Engineer: How does an antibody grip a small helical surface where exposed hydrophobic side chains sit among charged ones? The target is an ArsR family transcriptional regulator from Eremococcus coleocola.

Target sequence: MQHEHELVQIFKLLGHPIRLTIVKLLSDADHMTVGAIVDAVELPQPTVSQQLAKLKAGNIVDAERAGTNVKYSLSNPIVKQIVKDIK

Starting Fv: VH: EVQLLESGGGVVQPGGSLRLSCAASGFKSKYYSMNWVRQAPGRGLEWVSAIGGLLGNIYYADSVKGRFTISRDNSKNTLYLQMNSLRAEDTAVYYCAKNELLEEGGRQGVVIYYWGQGTLVTVSS VL: DIVMTQSPLSLPVTPGEPASISCRSSQSLLHFDGNNKLDWYLQKPGQSPQLLIYLASIRASGVPDRFSGSGSGTDFTLKISRVEAEDVGVYYCMQSLQRRYTFGQGTRLEIK

Co-folded model of the target and the binder:
């Protein structure tokens, strides 16, 4: 059951207050730099960067370069739907 | 559209208390950083207090710490400032203000962007 | 807290002439993302403050291009290339690097 396995991994990753907050933030914004995310969630940069790395490794967010800027966006369609539903 | 409407100002004696309200519309305040900024008559702007978005971190200026309490009622979409032990120097117009994510050419800033009209607090004997 | 110092505090200007306002911070406003977290506000008579410039140099939506911001680190400047009557008011710089935001004292721009 590949769909159920993917859902379990998604819930494990979203079952963290900081990661869930970042995902909710990204559902409202199109794309955000690490600096803007840090300032919006009001947490230390290393903490935010660590959680973004976990979300990226779990295929929940993508990071895209635009020149010298790196922006994160919500990329997982299941996660997009989950966040839409709980809002 | 984002709108912020302050209320609860008035005249109070030194040592008294007031609670200011800021009714928010056009957004859910629990997701955004909200600020109180005051301006004494004929004087400049002074940031007073803030409450963060979902994580709800709370901050105060040293001049009000221990006397003022910021809070938010998400069911009413309303920000509050409880002001106790008021002093003459607390006399000011109090503004409610919302942070916003702004962007130009790939650069992003989280900045105070929306302001209410203000409510006047006068501390006088 | 970061102390913000503006000069001049009073700025009488002849219409059509340029104006310049200085803002200095007690420590660098350079954010780890490379932006300087310095914003400028205008408060016109009888109005709430409005954002003019953010990240030291970016004009907010609807702000005329005669306004420009520059500077980095601890020294920042707001320039108006040609002052108009509608530009009258008090200009404030504010640091947004630390969450305990601080404003400069304000610069009152007046038409003489």
């Amino acid at each position: 059951m590949q769909h159920e396995h993917e859902l379990v991994q998604i819930f494990k990753l979203l079952g963290h207050p900081i990661r869930l907050t970042i995902v909710k933030l990204l559902s409202d914004a199109d794309h955000m730099t690490v600096g803007a995310i840090v300032d919006a969630v009001e947490l230390p940069q290393p903490t935010v960067s660590q959680q973004l790395a976990k979300l990226k490794a779990g295929n929940i967010v993508d990071a895209e370069r635009a020149g010298t800027n790196v922006k994160y966006s919500l990329s997982n369609p299941i996660v997009k739907q989950i966040v839409k539903d709980i809002k | 559209e984002v709108q912020l409407l302050e209320s609860g100002g008035g005249v109070v004696q030194p040592g008294g208390s007031l609670r200011l309200s800021c009714a928010a519309s056009g957004f859910k305040s629990k997701y955004y950083s909200m600020n109180w900024v005051r301006q004494a008559p004929g004087r400049g702007l002074e940031w007073v207090s803030a409450i963060g978005g979902l994580l709800g971190n709370i901050y105060y200026a040293d001049s009000v710490k221990g006397r003022f309490t910021i809070s938010r009622d998400n069911s009413k979409n309303t920000l509050y400032l409880q002001m106790n032990s008021l002093r003459a120097e607390d006399t000011a117009v109090y503004y409610c203000a919302k942070n916003e994510l702004l962007e130009e050419g790939g650069r992003q800033g989280v900045v105070i962007y929306y302001w209410g009209q203000g409510t006047l607090v006068t501390v006088s004997s | 807290d970061i102390v913000m110092t503006q000069s001049p505090l009073s700025l009488p200007v002849t219409p059509g002439e340029p104006a310049s306002i200085s803002c200095r911070s007690s420590q660098s406003l350079l954010h780890f993302d490379g932006n300087n977290k310095l914003d400028w506000y205008l408060q016109k008579p009888g109005q709430s403050p409005q954002l003019l410039i953010y990240l030291a140099s970016i004009r907010a939506s609807g702000v005329p291009d005669r306004f420009s911001g520059s500077g980095s680190g601890t020294d920042f400047t707001l320039k108006i290339s040609r002052v108009e009557a509608e530009d009258v008011g008090v200009y404030y710089c504010m640091q947004s690097l630390q969450r305990r935001y601080t404003f400069g004292q304000g610069t009152r721009l007046e038409i003489k």

Analyst: It has to bury the greasy parts without stranding a charge. All structures and binding effects here are computed, not measured. Numbering is sequential along the heavy chain (HC), light chain (LC) and target. Each design is compared with the parent, the best so far.

Engineer: HC L55 rests on target V41 and L43, while HC Q108 hydrogen-bonds to target H31 and T33 and contacts M32 and A36. What does HC L55W+Q108K do to the strength of the complex?

Analyst: It weakens it greatly in the prediction, leaving no reliable pose. Tryptophan may crowd the patch, or lysine may fail to replace the amide's bonds; their effects can't be separated.

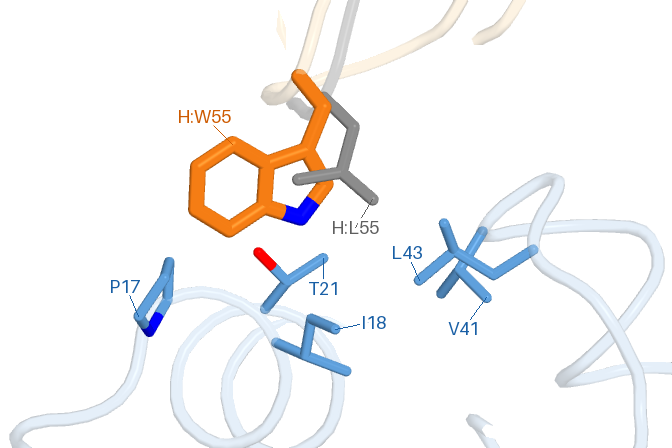
HC L55W overlaid on the parent's pose near target V41 and L43, with the old side chain gray, the new orange and target residues blue. Dashes in these pictures mark polar contacts in a single prediction; the text goes by what most predictions agree on, which may be fewer bonds.

Engineer: LC R99 forms a salt bridge with target E42. Is LC R99Y bad news for binding?

Analyst: Yes, predicted binding falls sharply, and the placement becomes uncertain. E42 probably needs a positive partner, which tyrosine cannot be.

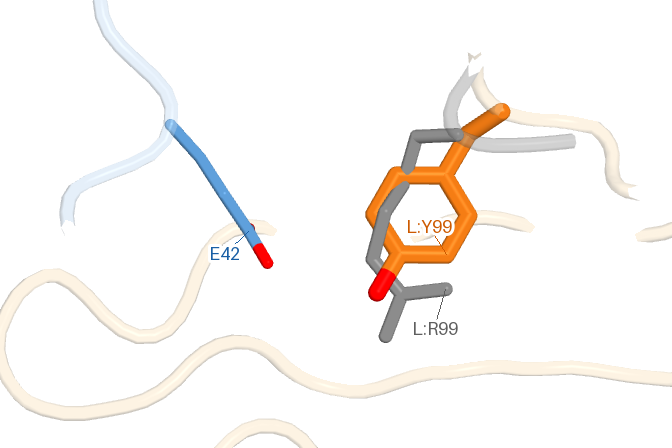
LC R99Y overlaid on the parent's pose beside target E42.

Engineer: LC F32 lies against target V34, G35, V38 and Q45. Is binding gained or reduced with LC F32P?

Analyst: Heavily reduced, by prediction, with no dependable pose. Proline removes the broad aromatic face and may also distort CDR-L1.

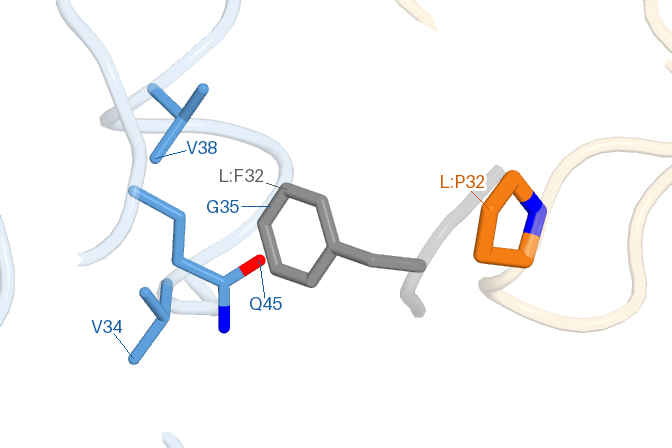
LC F32P with target V34, G35, V38 and Q45.

Engineer: HC Y32 only grazes target D28. Judge HC Y32F: does binding drop?

Analyst: No, predicted binding climbs, and this becomes the parent. The ring now nestles against target L25 and A40, while neighbouring HC Y31 reaches K24, L25 and D28. Shedding the hydroxyl likely makes the ring easier to bury on this nonpolar patch.

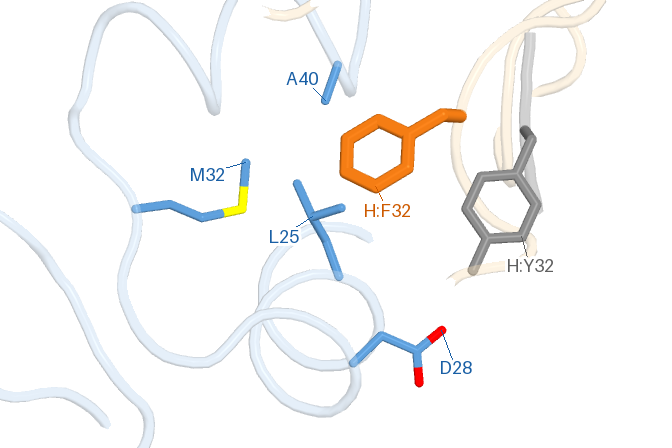
HC Y32F among target L25, D28, M32 and A40.

Engineer: LC H31 touches target G35 and hydrogen-bonds to D39. Is LC H31R enhancing, neutral or detrimental?

Analyst: Enhancing for predicted affinity, so it carries forward. Arginine keeps the G35 contact, bonds to that backbone and forms a salt bridge with D39, though LC F32 leaves target V38 and LC D33 leaves G35. Arginine suits an acidic neighbour, but that doesn't establish charge as the cause.

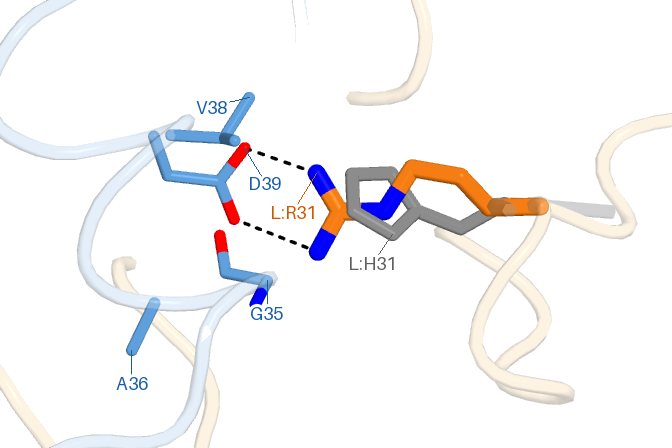
LC H31R near target G35 and D39.

Engineer: LC I58, in CDR-L2, has no lasting target contact. Does LC I58N bind more tightly than the parent?

Analyst: No, about as tightly in the model, and the parent stays. Asparagine doesn't engage the target either, and small packing losses at HC F32 and Q108 carry no evident cost.

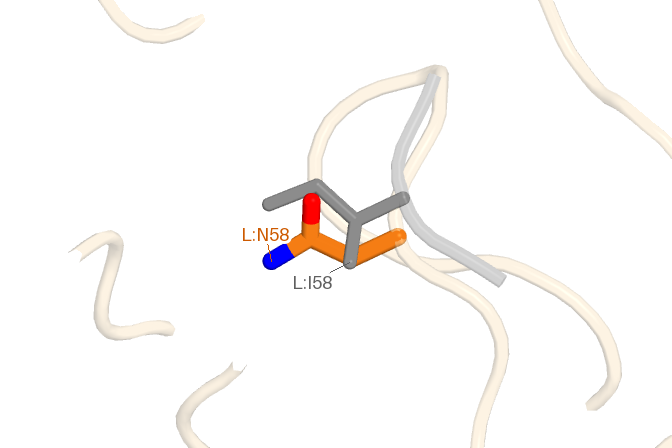
LC I58N, with no target residue close enough to draw.

Engineer: HC Y31 now leans on target K87. What does HC Y31S+LC I58N do to the complex?

Analyst: It strengthens it, as computed, and both mutations enter the parent. HC S31 hydrogen-bonds to target D28 and HC L54 reaches L25, while HC S33 loses its bond to E42. LC N58 still touches nothing and is neutral alone, which points to the serine. Less bulk may let CDR-H1 sit closer.

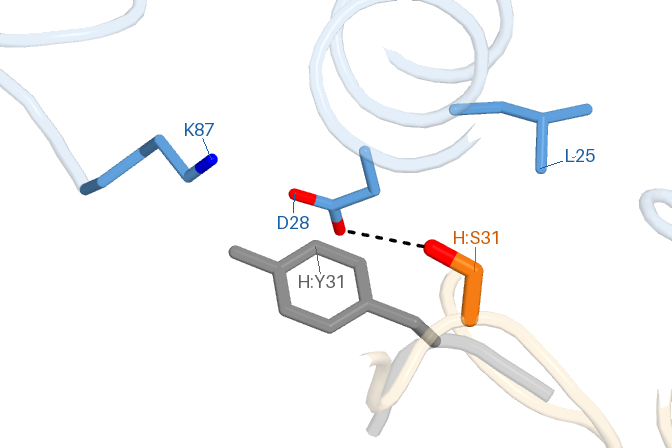
HC Y31S with target L25, D28 and K87.

Engineer: HC F32 covers target L25 and A40. Is HC F32P bad news?

Analyst: Yes, predicted binding declines. Proline only brushes A40, and the bond from HC S31 to target D28 disappears. The patch probably needs a larger side chain, and the loop may resist proline's constraint.

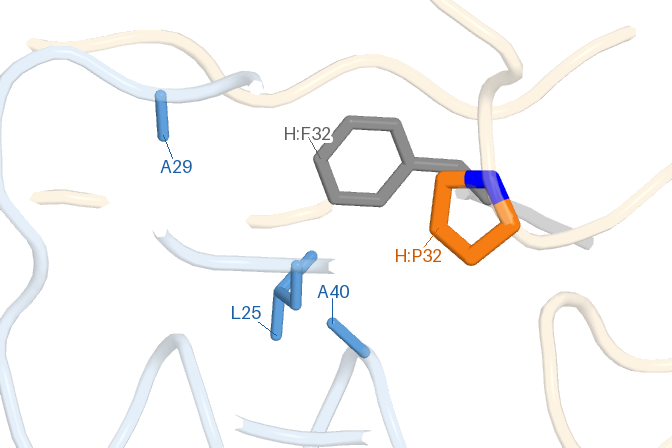
HC F32P near target L25, A29 and A40.

Engineer: HC Y59 lies against target E42 and hydrogen-bonds to it; HC L101 touches target M32. Is binding gained or reduced with HC Y59H+L101V?

Analyst: Neither; the prediction is essentially unchanged, so the parent stands. Histidine preserves the hydrogen bond, while valine skims target A29, M32 and A36. The lost packing seems dispensable.

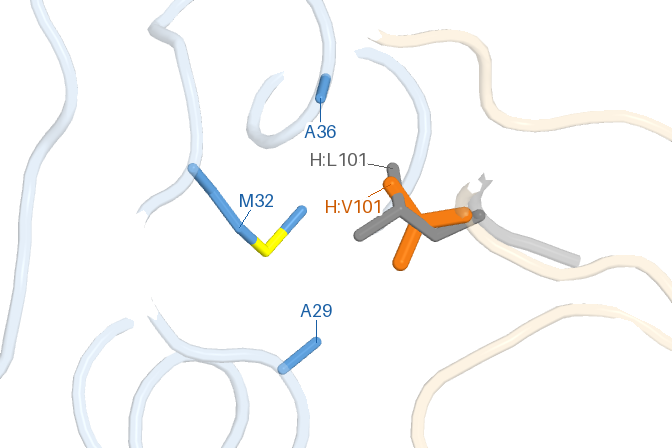
HC L101V beside target A29, M32 and A36.

Engineer: HC S31 bonds to target D28, and HC L54 sits on T21, K24 and L25. Judge HC S31A+L54F: does binding drop?

Analyst: No, it holds steady in the model, and neither is adopted. Phenylalanine covers the same residues, alanine grazes target L25 and A40, and HC S29 meets D28. Smallness may matter more than the hydroxyl at HC 31.

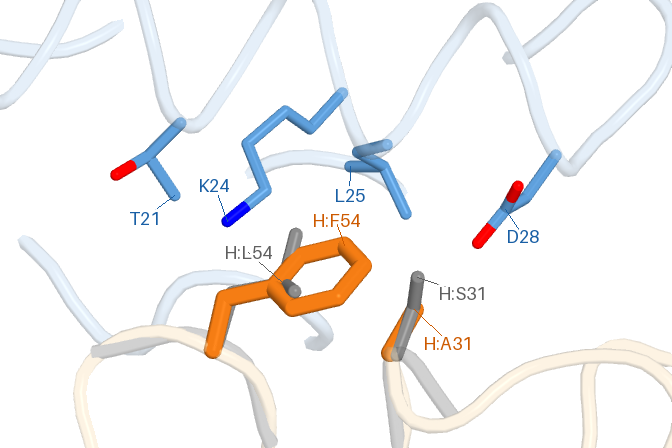
HC S31A+L54F with target T21, K24, L25 and D28.

Engineer: HC N99 makes no persistent target contact. Classify HC S31A+N99Y, which again alters the serine bonded to D28.

Analyst: Detrimental to predicted affinity. Alanine touches target L25, and tyrosine stays off the target. Despite some new contacts elsewhere, HC L54, L55 and Y59 lose packing on target L25, T21 and E42, respectively. Tyrosine's bulk may displace the loops, although no design tests it alone.

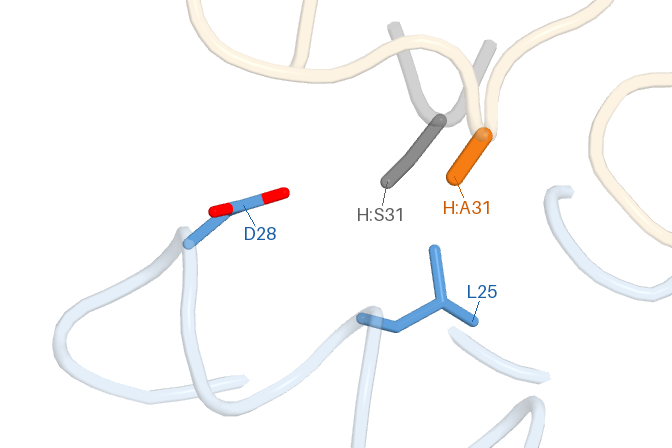
HC S31A near target L25 and D28.

Engineer: Back to HC L54, on target T21, K24 and L25, and HC Y59, on E42. Does HC L54D+Y59H bind more tightly than the parent?

Analyst: No, it is expected to bind about equally, and the parent remains. Aspartate keeps T21 and trades other packing for a salt bridge with K24; histidine still bonds to E42. HC S31 shifts from D28 to L25. Lysine's greasy stem and charged tip may explain why HC 54 accepts such different chemistries.

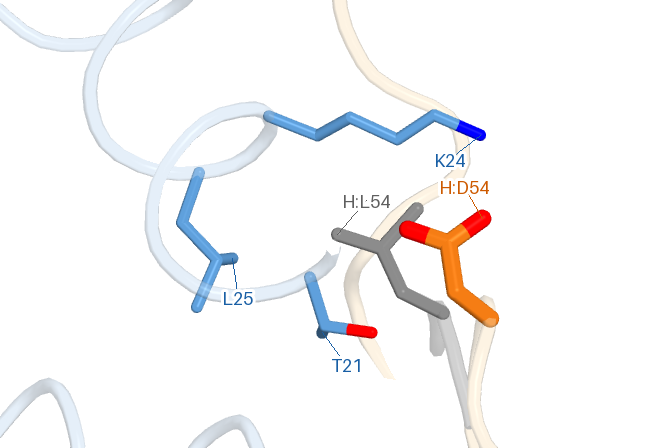
HC L54D with target T21, K24 and L25.

Engineer: HC Q108 bonds to the target's H31 and T33 backbone and the T33 side chain, and contacts M32 and A36. What does HC Q108E do to the complex?

Analyst: It weakens it in the prediction. Glutamate holds T33 and A36 but loses H31 and M32. It pairs with target K71, but HC E103 loses its own bridge there. The likely problem is that a carboxylate cannot donate hydrogen bonds as the amide does.

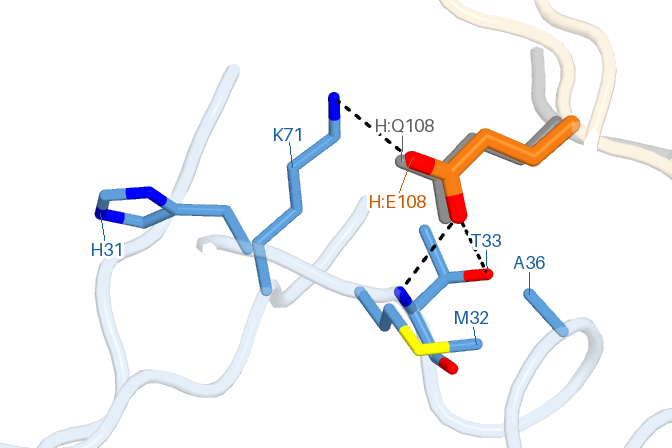
HC Q108E among target H31, M32, T33, A36 and K71.

Engineer: HC S33 is just within reach of target E42, and LC F32 rests on G35 and Q45. Is HC S33Y+LC F32S bad news?

Analyst: Yes, modelled binding falls. Tyrosine merely brushes target D39, A40 and E42, and serine swaps the ring's packing for a hydrogen bond to Q45. CDR-H1 gains backbone bonds to D28, but HC L55 loses V41 and HC N57 loses E42. Either mutation could be responsible.

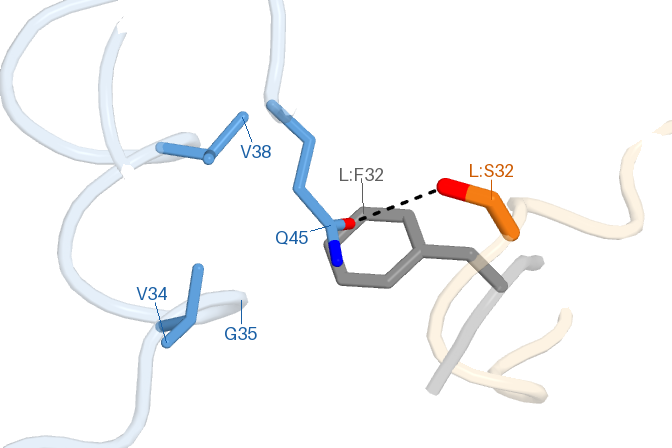
LC F32S near target G35 and Q45.

Engineer: HC V110 sits against target A36 and D39. Is binding gained or reduced with HC V110W?

Analyst: Reduced, according to the prediction. Tryptophan adds target M32, A40 and a bond to the A36 backbone, but HC F32 loses L25 and A40, and HC S31 loses D28. The large ring apparently wins its contacts by displacing CDR-H1.

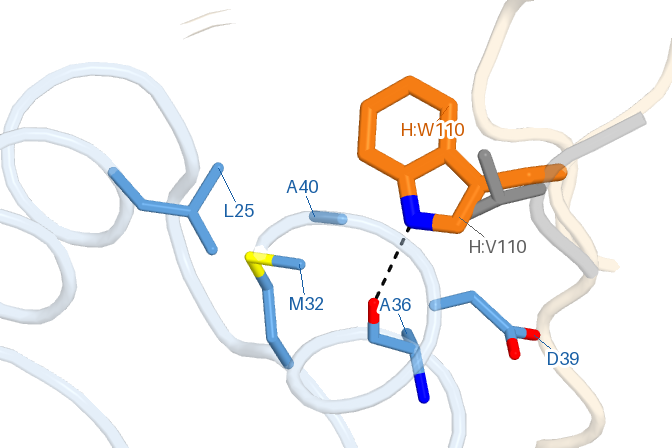
HC V110W with target L25, M32, A36, D39 and A40.

Engineer: LC R31 bonds to the target's G35 backbone and pairs with D39. Judge LC R31D: does binding drop?

Analyst: No, predicted binding holds roughly level, and the parent is kept. Aspartate gives up those contacts and sits near the like-charged D39, while LC F32 regains target V38 and HC S33 regains E42. These might compensate, but the contacts don't really explain the tolerance. The salt bridge appears optional.

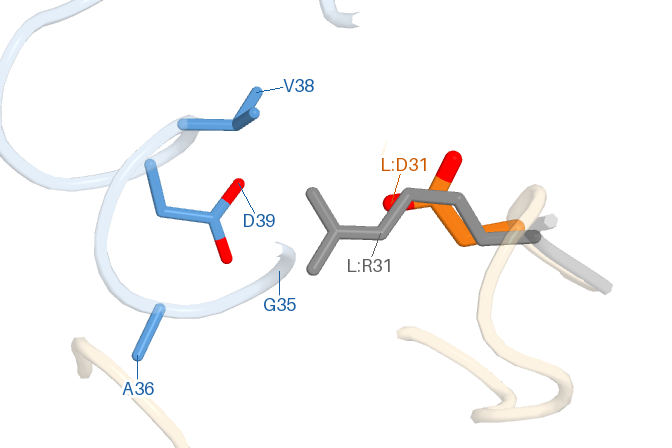
LC R31D near target G35 and D39.

Engineer: Which design is best overall?

Analyst: The one carrying HC Y31S+Y32F and LC H31R+I58N, the last probably a passenger. It is predicted to bind far better than the start, with a confidently modelled interface.

Final sequences: VH: EVQLLESGGGVVQPGGSLRLSCAASGFKSKSFSMNWVRQAPGRGLEWVSAIGGLLGNIYYADSVKGRFTISRDNSKNTLYLQMNSLRAEDTAVYYCAKNELLEEGGRQGVVIYYWGQGTLVTVSS VL: DIVMTQSPLSLPVTPGEPASISCRSSQSLLRFDGNNKLDWYLQKPGQSPQLLIYLASNRASGVPDRFSGSGSGTDFTLKISRVEAEDVGVYYCMQSLQRRYTFGQGTRLEIK

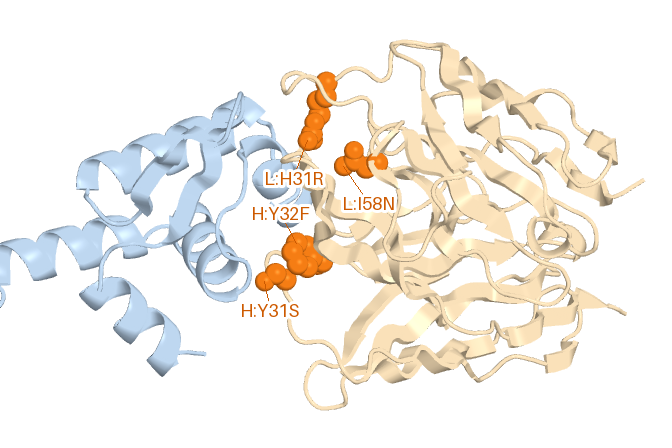
The whole final complex, with the target pale blue, the binder pale orange and side chains that differ from the start as orange spheres.

Engineer: What does this target want from a binder?

Analyst: The predictions favor phenylalanine at HC 32 over target L25 and A40, with a small neighbour at HC 31. They favor an aromatic ring at LC 32 against G35 and Q45, arginine at LC 99 for E42, and a neutral amide at HC 108 for the H31 to T33 loop. HC 110 does better compact, and leucine at HC 55 covers V41 and L43, though it is never varied alone.

Arginine beats histidine at LC 31, yet aspartate is tolerated. HC 54, 59 and 101 also allow some freedom. The predictions argue against proline at either chain's position 32, removing the positive charge at LC 99, and bulk or charge that gains contacts by taking them from a neighbour.